The starting design was a 93-residue helical minibinder, modelled with its second helix lying across a nucleoside diphosphate kinase regulator from Bacillota.

Target sequence: MRKEIFITASDKQKLEKLIMEASAYETYKKDNIKKLEEELQKATVVRQEKIPDNVVTMNSHVVLENMETGEKEDYTLVYPHDADVMNNKISIMAPIGTAMLGYQVDDIIEWPVPAGTIKFKILKIVFQPEANGNYEL

Starting binder sequence: MKKLSAADYYDAFEDIAKEVYEEHKDASVSMYIQAQDIAYLVVEYFAENPNISFLSVIKEKREQFLKKADKKQRKFFEELFDRFIEKAEELEQ

Predicted structure:
Amino acid sequence: MRKEIFITASDKQKLEKLIMEASAYETYKKDNIKKLEEELQKATVVRQEKIPDNVVTMNSHVVLENMETGEKEDYTLVYPHDADVMNNKISIMAPIGTAMLGYQVDDIIEWPVPAGTIKFKILKIVFQPEANGNYEL
Amino acid sequence: MKKLSAADYYDAFEDIAKEVYEEHKDASVSMYIQAQDIAYLVVEYFAENPNISFLSVIKEKREQFLKKADKKQRKFFEELFDRFIEKAEELEQ
Repeated sequence: MRKEIFITASDKQKLEKLIMEASAYETYKKDNIKKLEEELQKATVVRQEKIPDNVVTMNSHVVLENMETGEKEDYTLVYPHDADVMNNKISIMAPIGTAMLGYQVDDIIEWPVPAGTIKFKILKIVFQPEANGNYEL
Repeated sequence: MKKLSAADYYDAFEDIAKEVYEEHKDASVSMYIQAQDIAYLVVEYFAENPNISFLSVIKEKREQFLKKADKKQRKFFEELFDRFIEKAEELEQ
């Protein structure tokens, strides 16, 4: 049974517009766009005032734990214009960003590497805009 | 003459990230993820700013990233960016 993921109505609308624009300009790899579209179609839509505070939403600051090594990495999931690798702000269109959207704390995401698949645990959400009353992001 | 898309550049750069990661025995998975994110960032910036030189974007990001890299990261990311530059030159000319 597939893991249920959650998305705010606002984030879904913005991401659908982004996908349409990206497809029109061939800006992003088609497989990544298709994967994001599929996740959005399957996601449970929740009003931004009601989204659980343990859900990864756009602009959330998340800690991932590599379950093989115990190493922890901080990421902020952002729209492409806000991406900044030097400050760990990753674009939703980047593969790791697509992989975490809508998942909850303690969920496991799988990441392909040349040698196989790495499992990352969503360890905690340091900051979620919706939990702090910010619905404009 | 057919103009290359941002997606064409991304595919080439993602392949390079994989190759460099495989060639560096001490590279971490986080360095690989950073390499993939850099590829996305450079291509995305070019797509959003079509009037700037793609090579100048790569070279600027190389300088910024390497300025902050520690000794271990420096060798990996120097190789990564050098191959990005070489590939971009090949694809544009």

Along helix 2, binder Ile33 sat among target Tyr75, Ile96, Trp111 and Phe120, Asp37 lay against target Ile90, and Tyr40 and Glu44 hydrogen-bonded to target Asn32 and Tyr28, respectively. Helix 1 reached the target loops bearing Lys29 and Pro114, and helix 3 touched target Val85 and Met86. All structures and effects on binding described here came from computation, not from experiment. Each trial altered the current lead, initially this design, and was compared with it.

In trial 1, p.Lys68Ile was predicted to be tolerated. Binder residue 68, in helix 3, rested against target Met86 as either lysine or isoleucine. Both offer an aliphatic surface to methionine, and the lysine charge appeared to matter little. The starting design remained the lead.

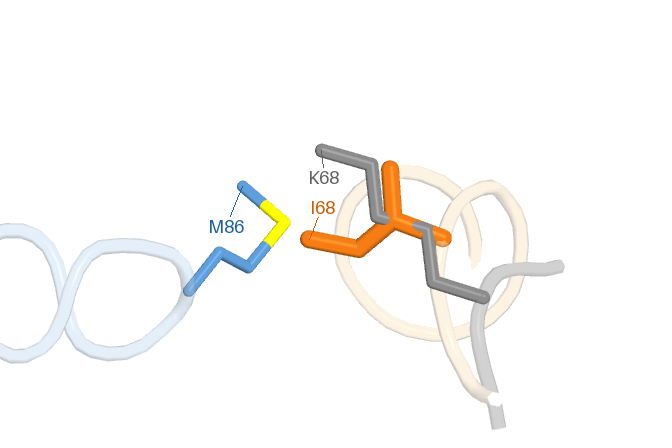
Binder p.Lys68Ile beside target Met86, with the old side chain in gray, the new one in orange and target residues in blue. In every panel, a dashed line is a polar contact in that particular model; the text follows the consensus of the predictions, so the two can differ.

Trial 2 introduced p.Tyr10Gln, which was predicted to be advantageous. The helix 1 tyrosine had simply packed against target Lys29. Glutamine kept that contact and added hydrogen bonds to the Lys29 backbone and to target Asn32, suggesting that a flexible amide suited this polar site better than a ring. Elsewhere, binder Ala7, Asp11 and Tyr32 gained contacts with target Tyr28, Lys29 and Trp111, respectively, while binder Val29 left target Phe120. This design became the current lead.

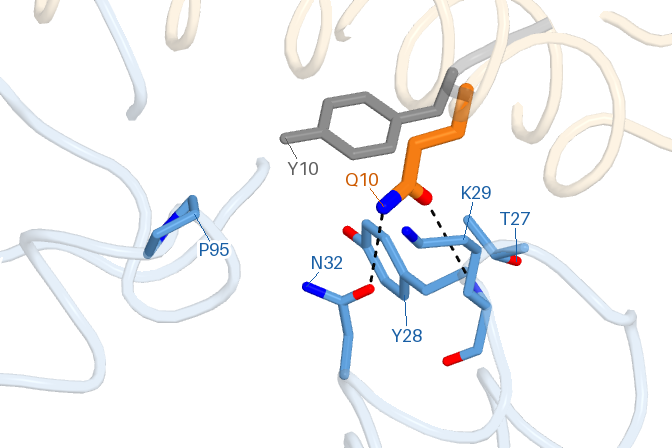
Binder p.Tyr10Gln with target Tyr28, Lys29 and Asn32.

The pairing of p.Tyr40Glu and p.Glu44Leu in trial 3 was predicted to be damaging. Binder Tyr40 had lain against target Tyr28, Met93, Ala94 and Pro95 while bonding to Asn32. Glutamate retained only Tyr28 and Met93, though it found a hydrogen bond to target Ser91. One turn further along helix 2, Leu44 kept target Pro80 but lacked the former glutamate's bonds to Tyr28 and Ser91. Helix 1 also lost contacts. Exchanging a ring for a charge in largely nonpolar surroundings was a plausible cause, but the replacements were not separated. Neither was kept.

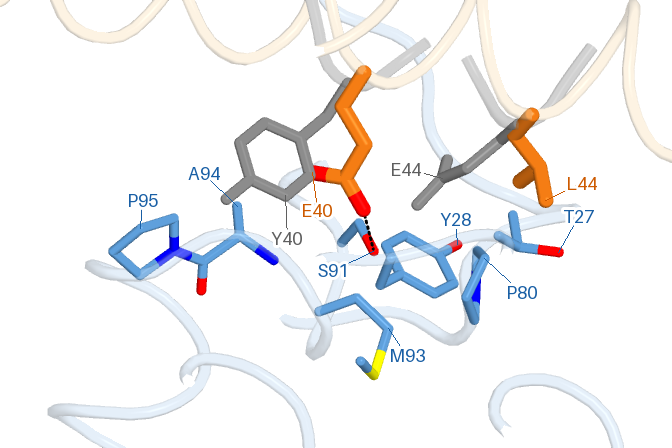
Binder p.Tyr40Glu and p.Glu44Leu among target Tyr28, Pro80, Ser91, Met93, Ala94 and Pro95.

For p.Tyr32Ser, in trial 4, the predicted effect was damaging. This helix 2 tyrosine had covered target Trp111, Val113 and Pro114, whereas serine only grazed Trp111. The bond from binder Gln10 to target Asn32 also disappeared. A small polar side chain probably left too much of this hydrophobic patch exposed, and tyrosine was retained.

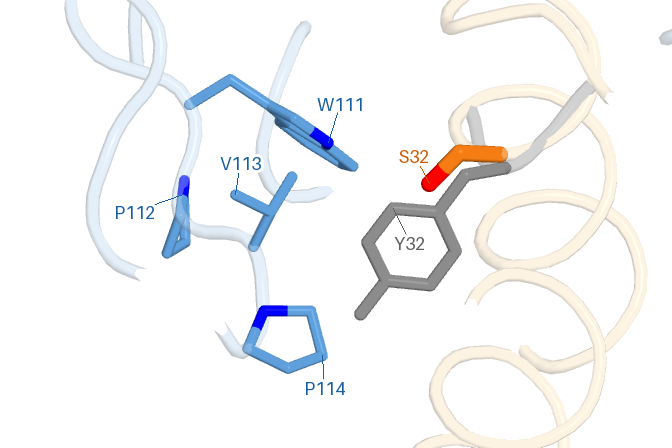
Binder p.Tyr32Ser facing target Trp111, Val113 and Pro114.

Trial 5 tested p.Ile33Leu, and it was predicted to be damaging. Leucine still reached target Trp111 and Phe120 but no longer met Tyr75. Binder Val29 regained target Phe120, while binder Ala7, Gln10 and Tyr32 each gave up a contact. Because the two isomers are similarly hydrophobic, the result suggested that this aromatic cluster on the target's strands was sensitive to side-chain shape. Isoleucine stayed.

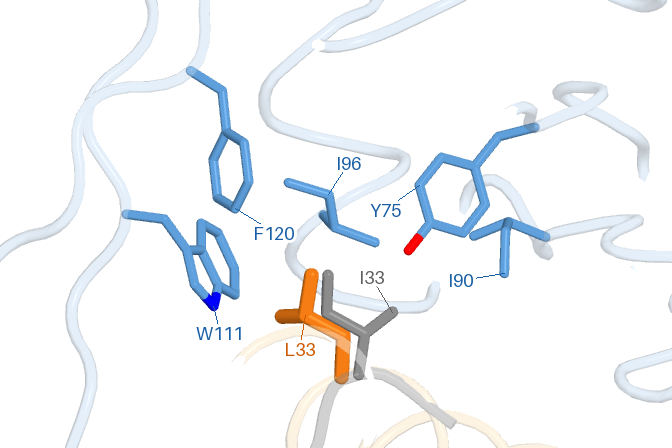
Binder p.Ile33Leu against target Tyr75, Trp111 and Phe120.

In trial 6, p.Ala7Tyr was predicted to be damaging. Near the start of helix 1, alanine had touched target Tyr28 and Lys29. Tyrosine extended this to target Glu26 and hydrogen-bonded to the backbones of Glu26 and Tyr28. However, binder Ala6 lost target Thr27, and Gln10 lost its bond to the target Lys29 backbone. The rigid ring may have made its own contacts at the expense of its neighbours, and it was not adopted.

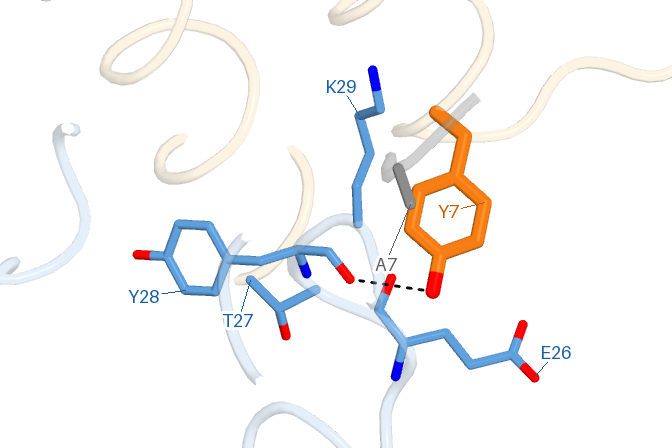
Binder p.Ala7Tyr at the target loop from Glu26 to Lys29.

The replacement in trial 7, p.Phe65Val, was predicted to be tolerated. The smaller helix 3 side chain kept target Met86 but released Val85, and binder Gln34 gained a hydrogen bond to target Asn88. Binder Ala6, Ala7 and Gln10 lost contacts, including the bond to the target Lys29 backbone, so losing that bond did not always carry a net cost. The ring seemed dispensable for the modelled interface, but the lead was unchanged.

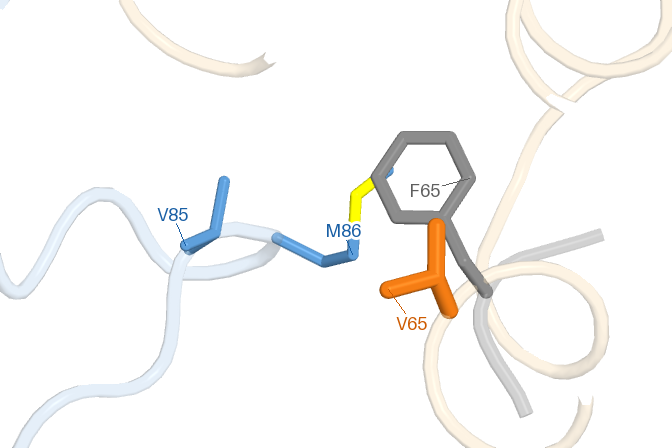
Binder p.Phe65Val next to target Val85 and Met86.

Trial 8 combined p.Glu44Phe with p.Glu48Ser, a pair predicted to be tolerated. Phenylalanine gave up the glutamate's hydrogen bonds to target Tyr28 and Ser91 and instead lay against target Pro80 and His81. Binder Glu48 had only brushed His81, and serine made no lasting contact. Ring packing may have offset the lost polar interactions. The pair was not carried forward.

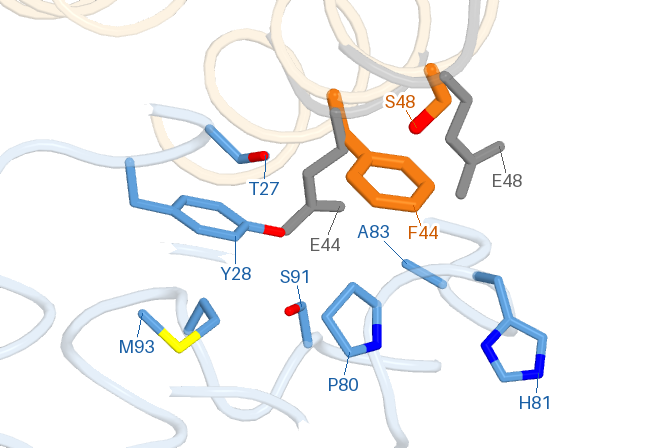
Binder p.Glu44Phe and p.Glu48Ser near target Tyr28, Pro80, His81 and Ser91.

In trial 9, p.Asp37Ala was predicted to be strongly advantageous. The aspartate, midway along helix 2, had pressed against target Ile90 with no salt bridge or hydrogen bond to the target. Alanine packed against target Val85 instead. Burying an unpaired carboxylate is costly, so removing it from this hydrophobic surface probably accounted for much of the gain. Binder Gln36 also shifted from target Trp111 to Pro95, Gln10 reached target Tyr28, and Ala7 formed a main-chain hydrogen bond with target Thr27. The variant, now carrying Gln10 and Ala37, became the current lead.

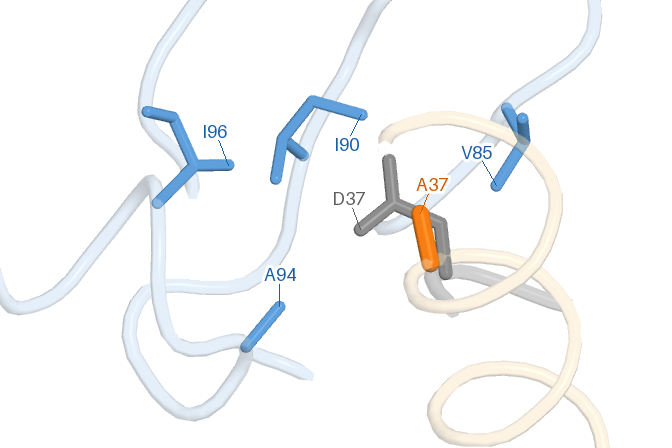
Binder p.Asp37Ala with target Val85, Ile90, Ala94 and Ile96.

Trial 10 applied p.Ala7Tyr together with p.Gln36Ile, and the combination was predicted to be damaging. Tyrosine bonded to the target Tyr28 backbone and packed along the loop, but the main-chain bonds from binder Ala7 to target Glu26 and Thr27 were gone. Binder Gln10 lost its hold on target Tyr28 and the Lys29 backbone. In helix 2, Ile36 kept target Pro95 and added Trp111, while binder Val29 lost Trp111. The result was consistent with trial 6, although the effect of isoleucine itself remained unresolved. Both replacements were discarded.

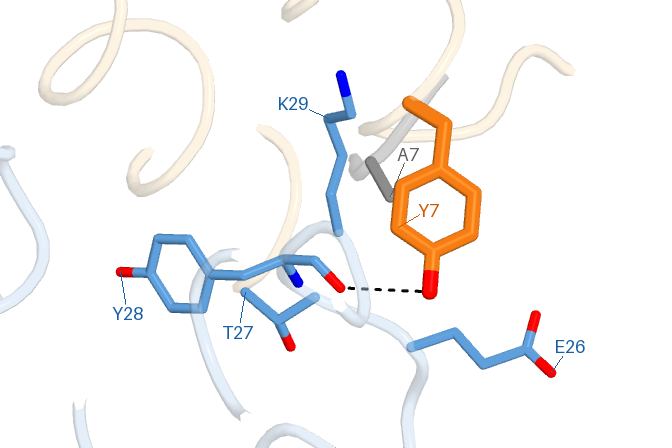
Binder p.Ala7Tyr alongside target Glu26, Thr27, Tyr28 and Lys29.

With p.Glu22Ala, trial 11 gave a variant predicted to be tolerated. The helix 1 glutamate had touched target Pro114, and alanine had no persistent partner. That contact probably contributed little, since binder Lys18, Tyr21 and Tyr32 also lay against the proline. The current lead was kept.

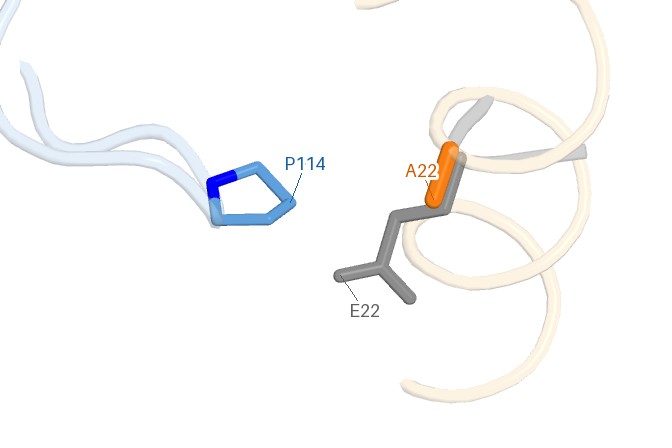
Binder p.Glu22Ala near target Pro114.

In trial 12, p.Asp11Trp was predicted to be tolerated. Tryptophan abolished the salt bridge from this helix 1 position to target Lys29 but still packed against the lysine. Either the ion pair was worth little, as is common near solvent, or the indole compensated for it. Aspartate remained in the lead.

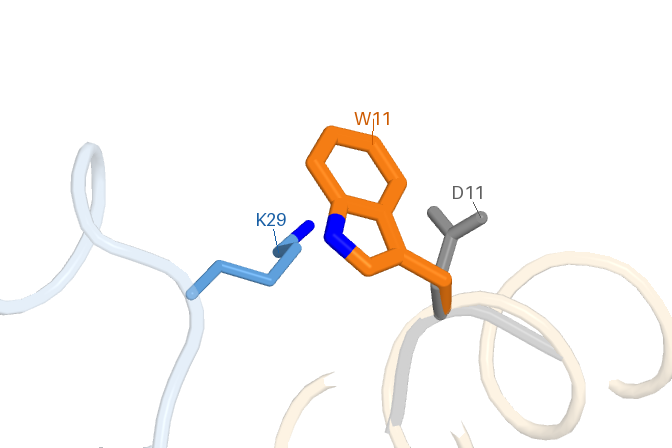
Binder p.Asp11Trp beside target Lys29.

Trial 13 examined p.Ala7Pro, which was predicted to be damaging. Proline touched the target loop from Glu26 through Lys29, but the alanine's main-chain bonds to Glu26 and Thr27 were lost, as was the contact of binder Gln10 with target Tyr28. Proline has no backbone NH to donate, and its fixed ring may have prevented other bonds from compensating. It was not retained.

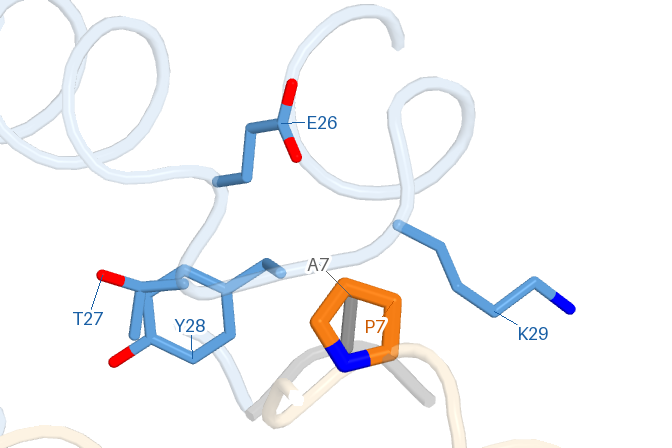
Binder p.Ala7Pro against target Glu26, Thr27, Tyr28 and Lys29.

Together, p.Ser30Gly and p.Glu44Tyr were predicted to be tolerated in trial 14. Early in helix 2, serine had rested on target Glu73, whereas glycine only skimmed Glu73 and Tyr75. Tyr44 traded the glutamate's hydrogen bonds for packing against target Pro80 and His81, much as phenylalanine had. Binder Ala7 lost its bond to target Thr27, Leu41 left target Val85, and Glu48 left target His81. The replacements could have been individually neutral or mutually offsetting, and the lead did not change.

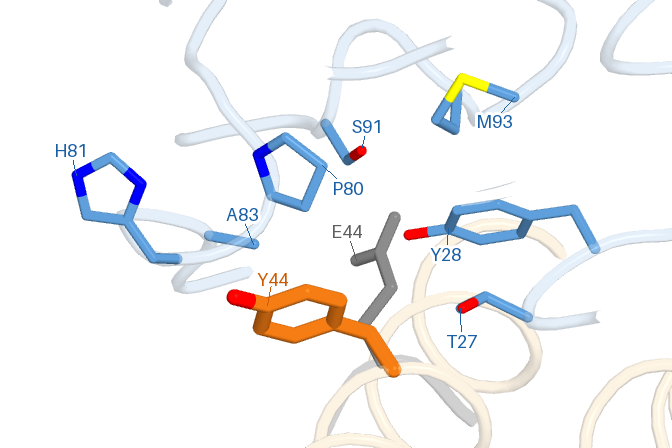
Binder p.Glu44Tyr with target Tyr28, Pro80, His81 and Ser91.

In trial 15, p.Tyr40His was predicted to be severely damaging. Histidine kept target Ala94 and Pro95 but lost Tyr28, Met93 and the hydrogen bond to Asn32. Binder Ala7 and Gln10 also loosened their grip on the target loop from Thr27 to Lys29. The smaller, more polar ring apparently could not span the site as tyrosine did, a reading that also fitted the glutamate variant in trial 3. Tyrosine was preserved.

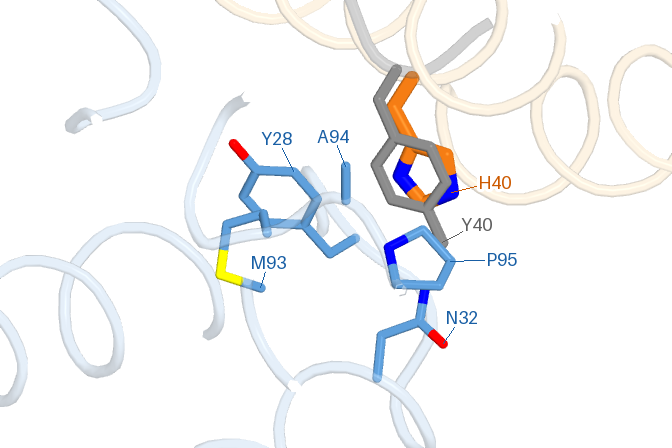
Binder p.Tyr40His among target Tyr28, Asn32, Met93, Ala94 and Pro95.

Trial 16 joined p.Glu14Asp and p.Glu48Lys, with an effect predicted to be damaging. In helix 1, Glu14 had only grazed target Asn32, and aspartate formed a salt bridge with target Lys29. Lys48 largely withdrew from target His81, against which the glutamate had packed. Binder Gln36 regained target Trp111, but Ala7 and Gln10 lost contacts with the target loop. The new ion pair was evidently insufficient to offset the other changes, though neither replacement could be singled out. The pair was dropped.

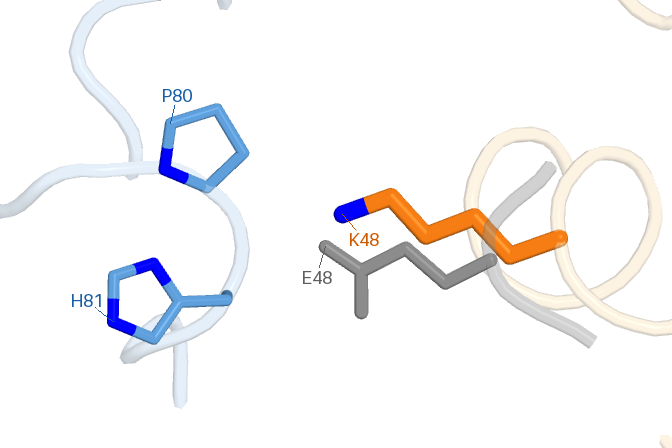
Binder p.Glu48Lys near target Pro80 and His81.

The replacement p.Ala7Arg, in trial 17, was predicted to be tolerated. Like tyrosine, arginine lost the main-chain bonds to target Glu26 and Thr27, packed against Glu26, Tyr28 and Lys29, and bonded to the Tyr28 backbone. Unlike tyrosine or proline, it left the contacts of binder Gln10 intact. Size alone therefore did not seem to limit this position, and a flexible chain may have fitted where rings did not. Alanine stayed in the lead.

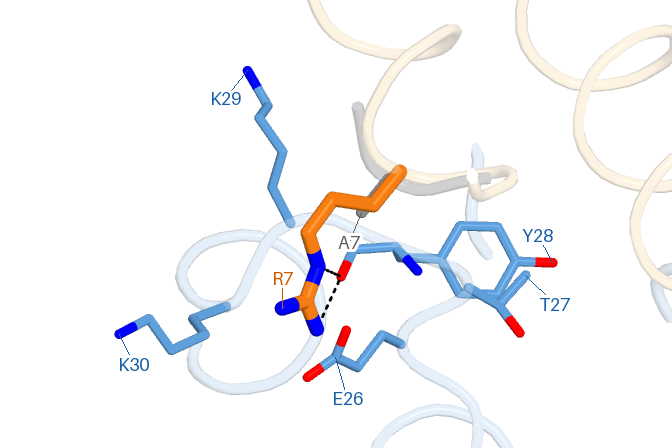
Binder p.Ala7Arg at the target loop from Glu26 to Lys30.

In trial 18, p.Val43Leu combined with p.Glu44Tyr was predicted to be advantageous. Binder Val43 had scarcely reached target Thr27, whereas the longer leucine packed against target Tyr28. Tyr44 again lay on target Pro80 and His81, giving up the bonds to Tyr28 and Ser91. Binder Gln10, Leu41 and Glu48 lost contacts with target Tyr28, Val85 and His81, respectively. Leucine may have covered Tyr28 as residue 44 moved away from it, but it was never tested alone, so the gain belonged to the pair. Both replacements were carried forward.

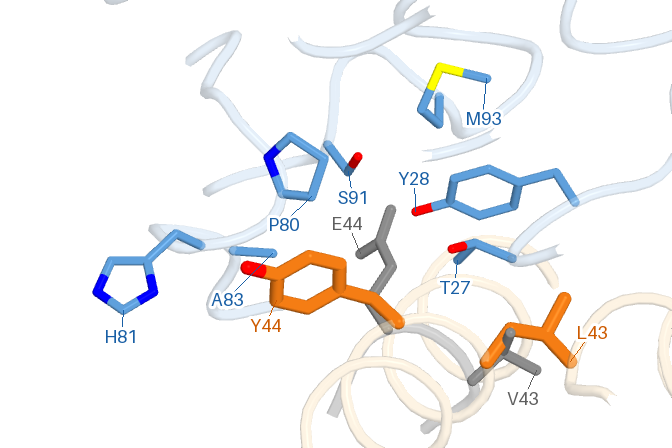
Binder p.Val43Leu and p.Glu44Tyr with target Thr27, Tyr28, Pro80 and His81.

This variant was the best overall. With p.Tyr10Gln, p.Asp37Ala, p.Val43Leu and p.Glu44Tyr, it had a confidently modelled interface and was predicted to bind far better than the starting design.

Final binder sequence: MKKLSAADYQDAFEDIAKEVYEEHKDASVSMYIQAQAIAYLVLYYFAENPNISFLSVIKEKREQFLKKADKKQRKFFEELFDRFIEKAEELEQ

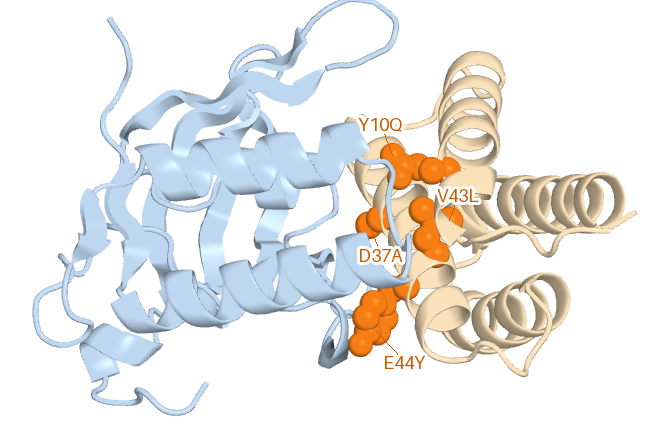
The final complex, with the target in pale blue, the binder in pale orange and the side chains that differ from the start as orange spheres.

Overall, the predictions favored a binder whose second helix presented a closely fitted, largely nonpolar face. They favored tyrosine at binder position 32 over target Trp111, Val113 and Pro114, isoleucine at 33 against target Tyr75, Trp111 and Phe120, and a small uncharged residue at 37 beside target Val85 and Ile90. Tyrosine at 40 bridged target Tyr28, Asn32 and Met93 to Pro95, while leucine at 43 and tyrosine at 44 together served target Tyr28, Pro80 and His81. On helix 1, the preference was for a hydrogen-bonding glutamine at 10, facing target Asn32 and the Lys29 backbone, with alanine or a flexible arginine at 7. Binder positions 11, 22, 65 and 68 accepted the replacements tried without benefit. The features the predictions advised against were a carboxylate at 37, histidine at 40, serine at 32, leucine at 33, and tyrosine or proline at 7, where added local contacts came at the cost of existing hydrogen bonds to the target's backbone.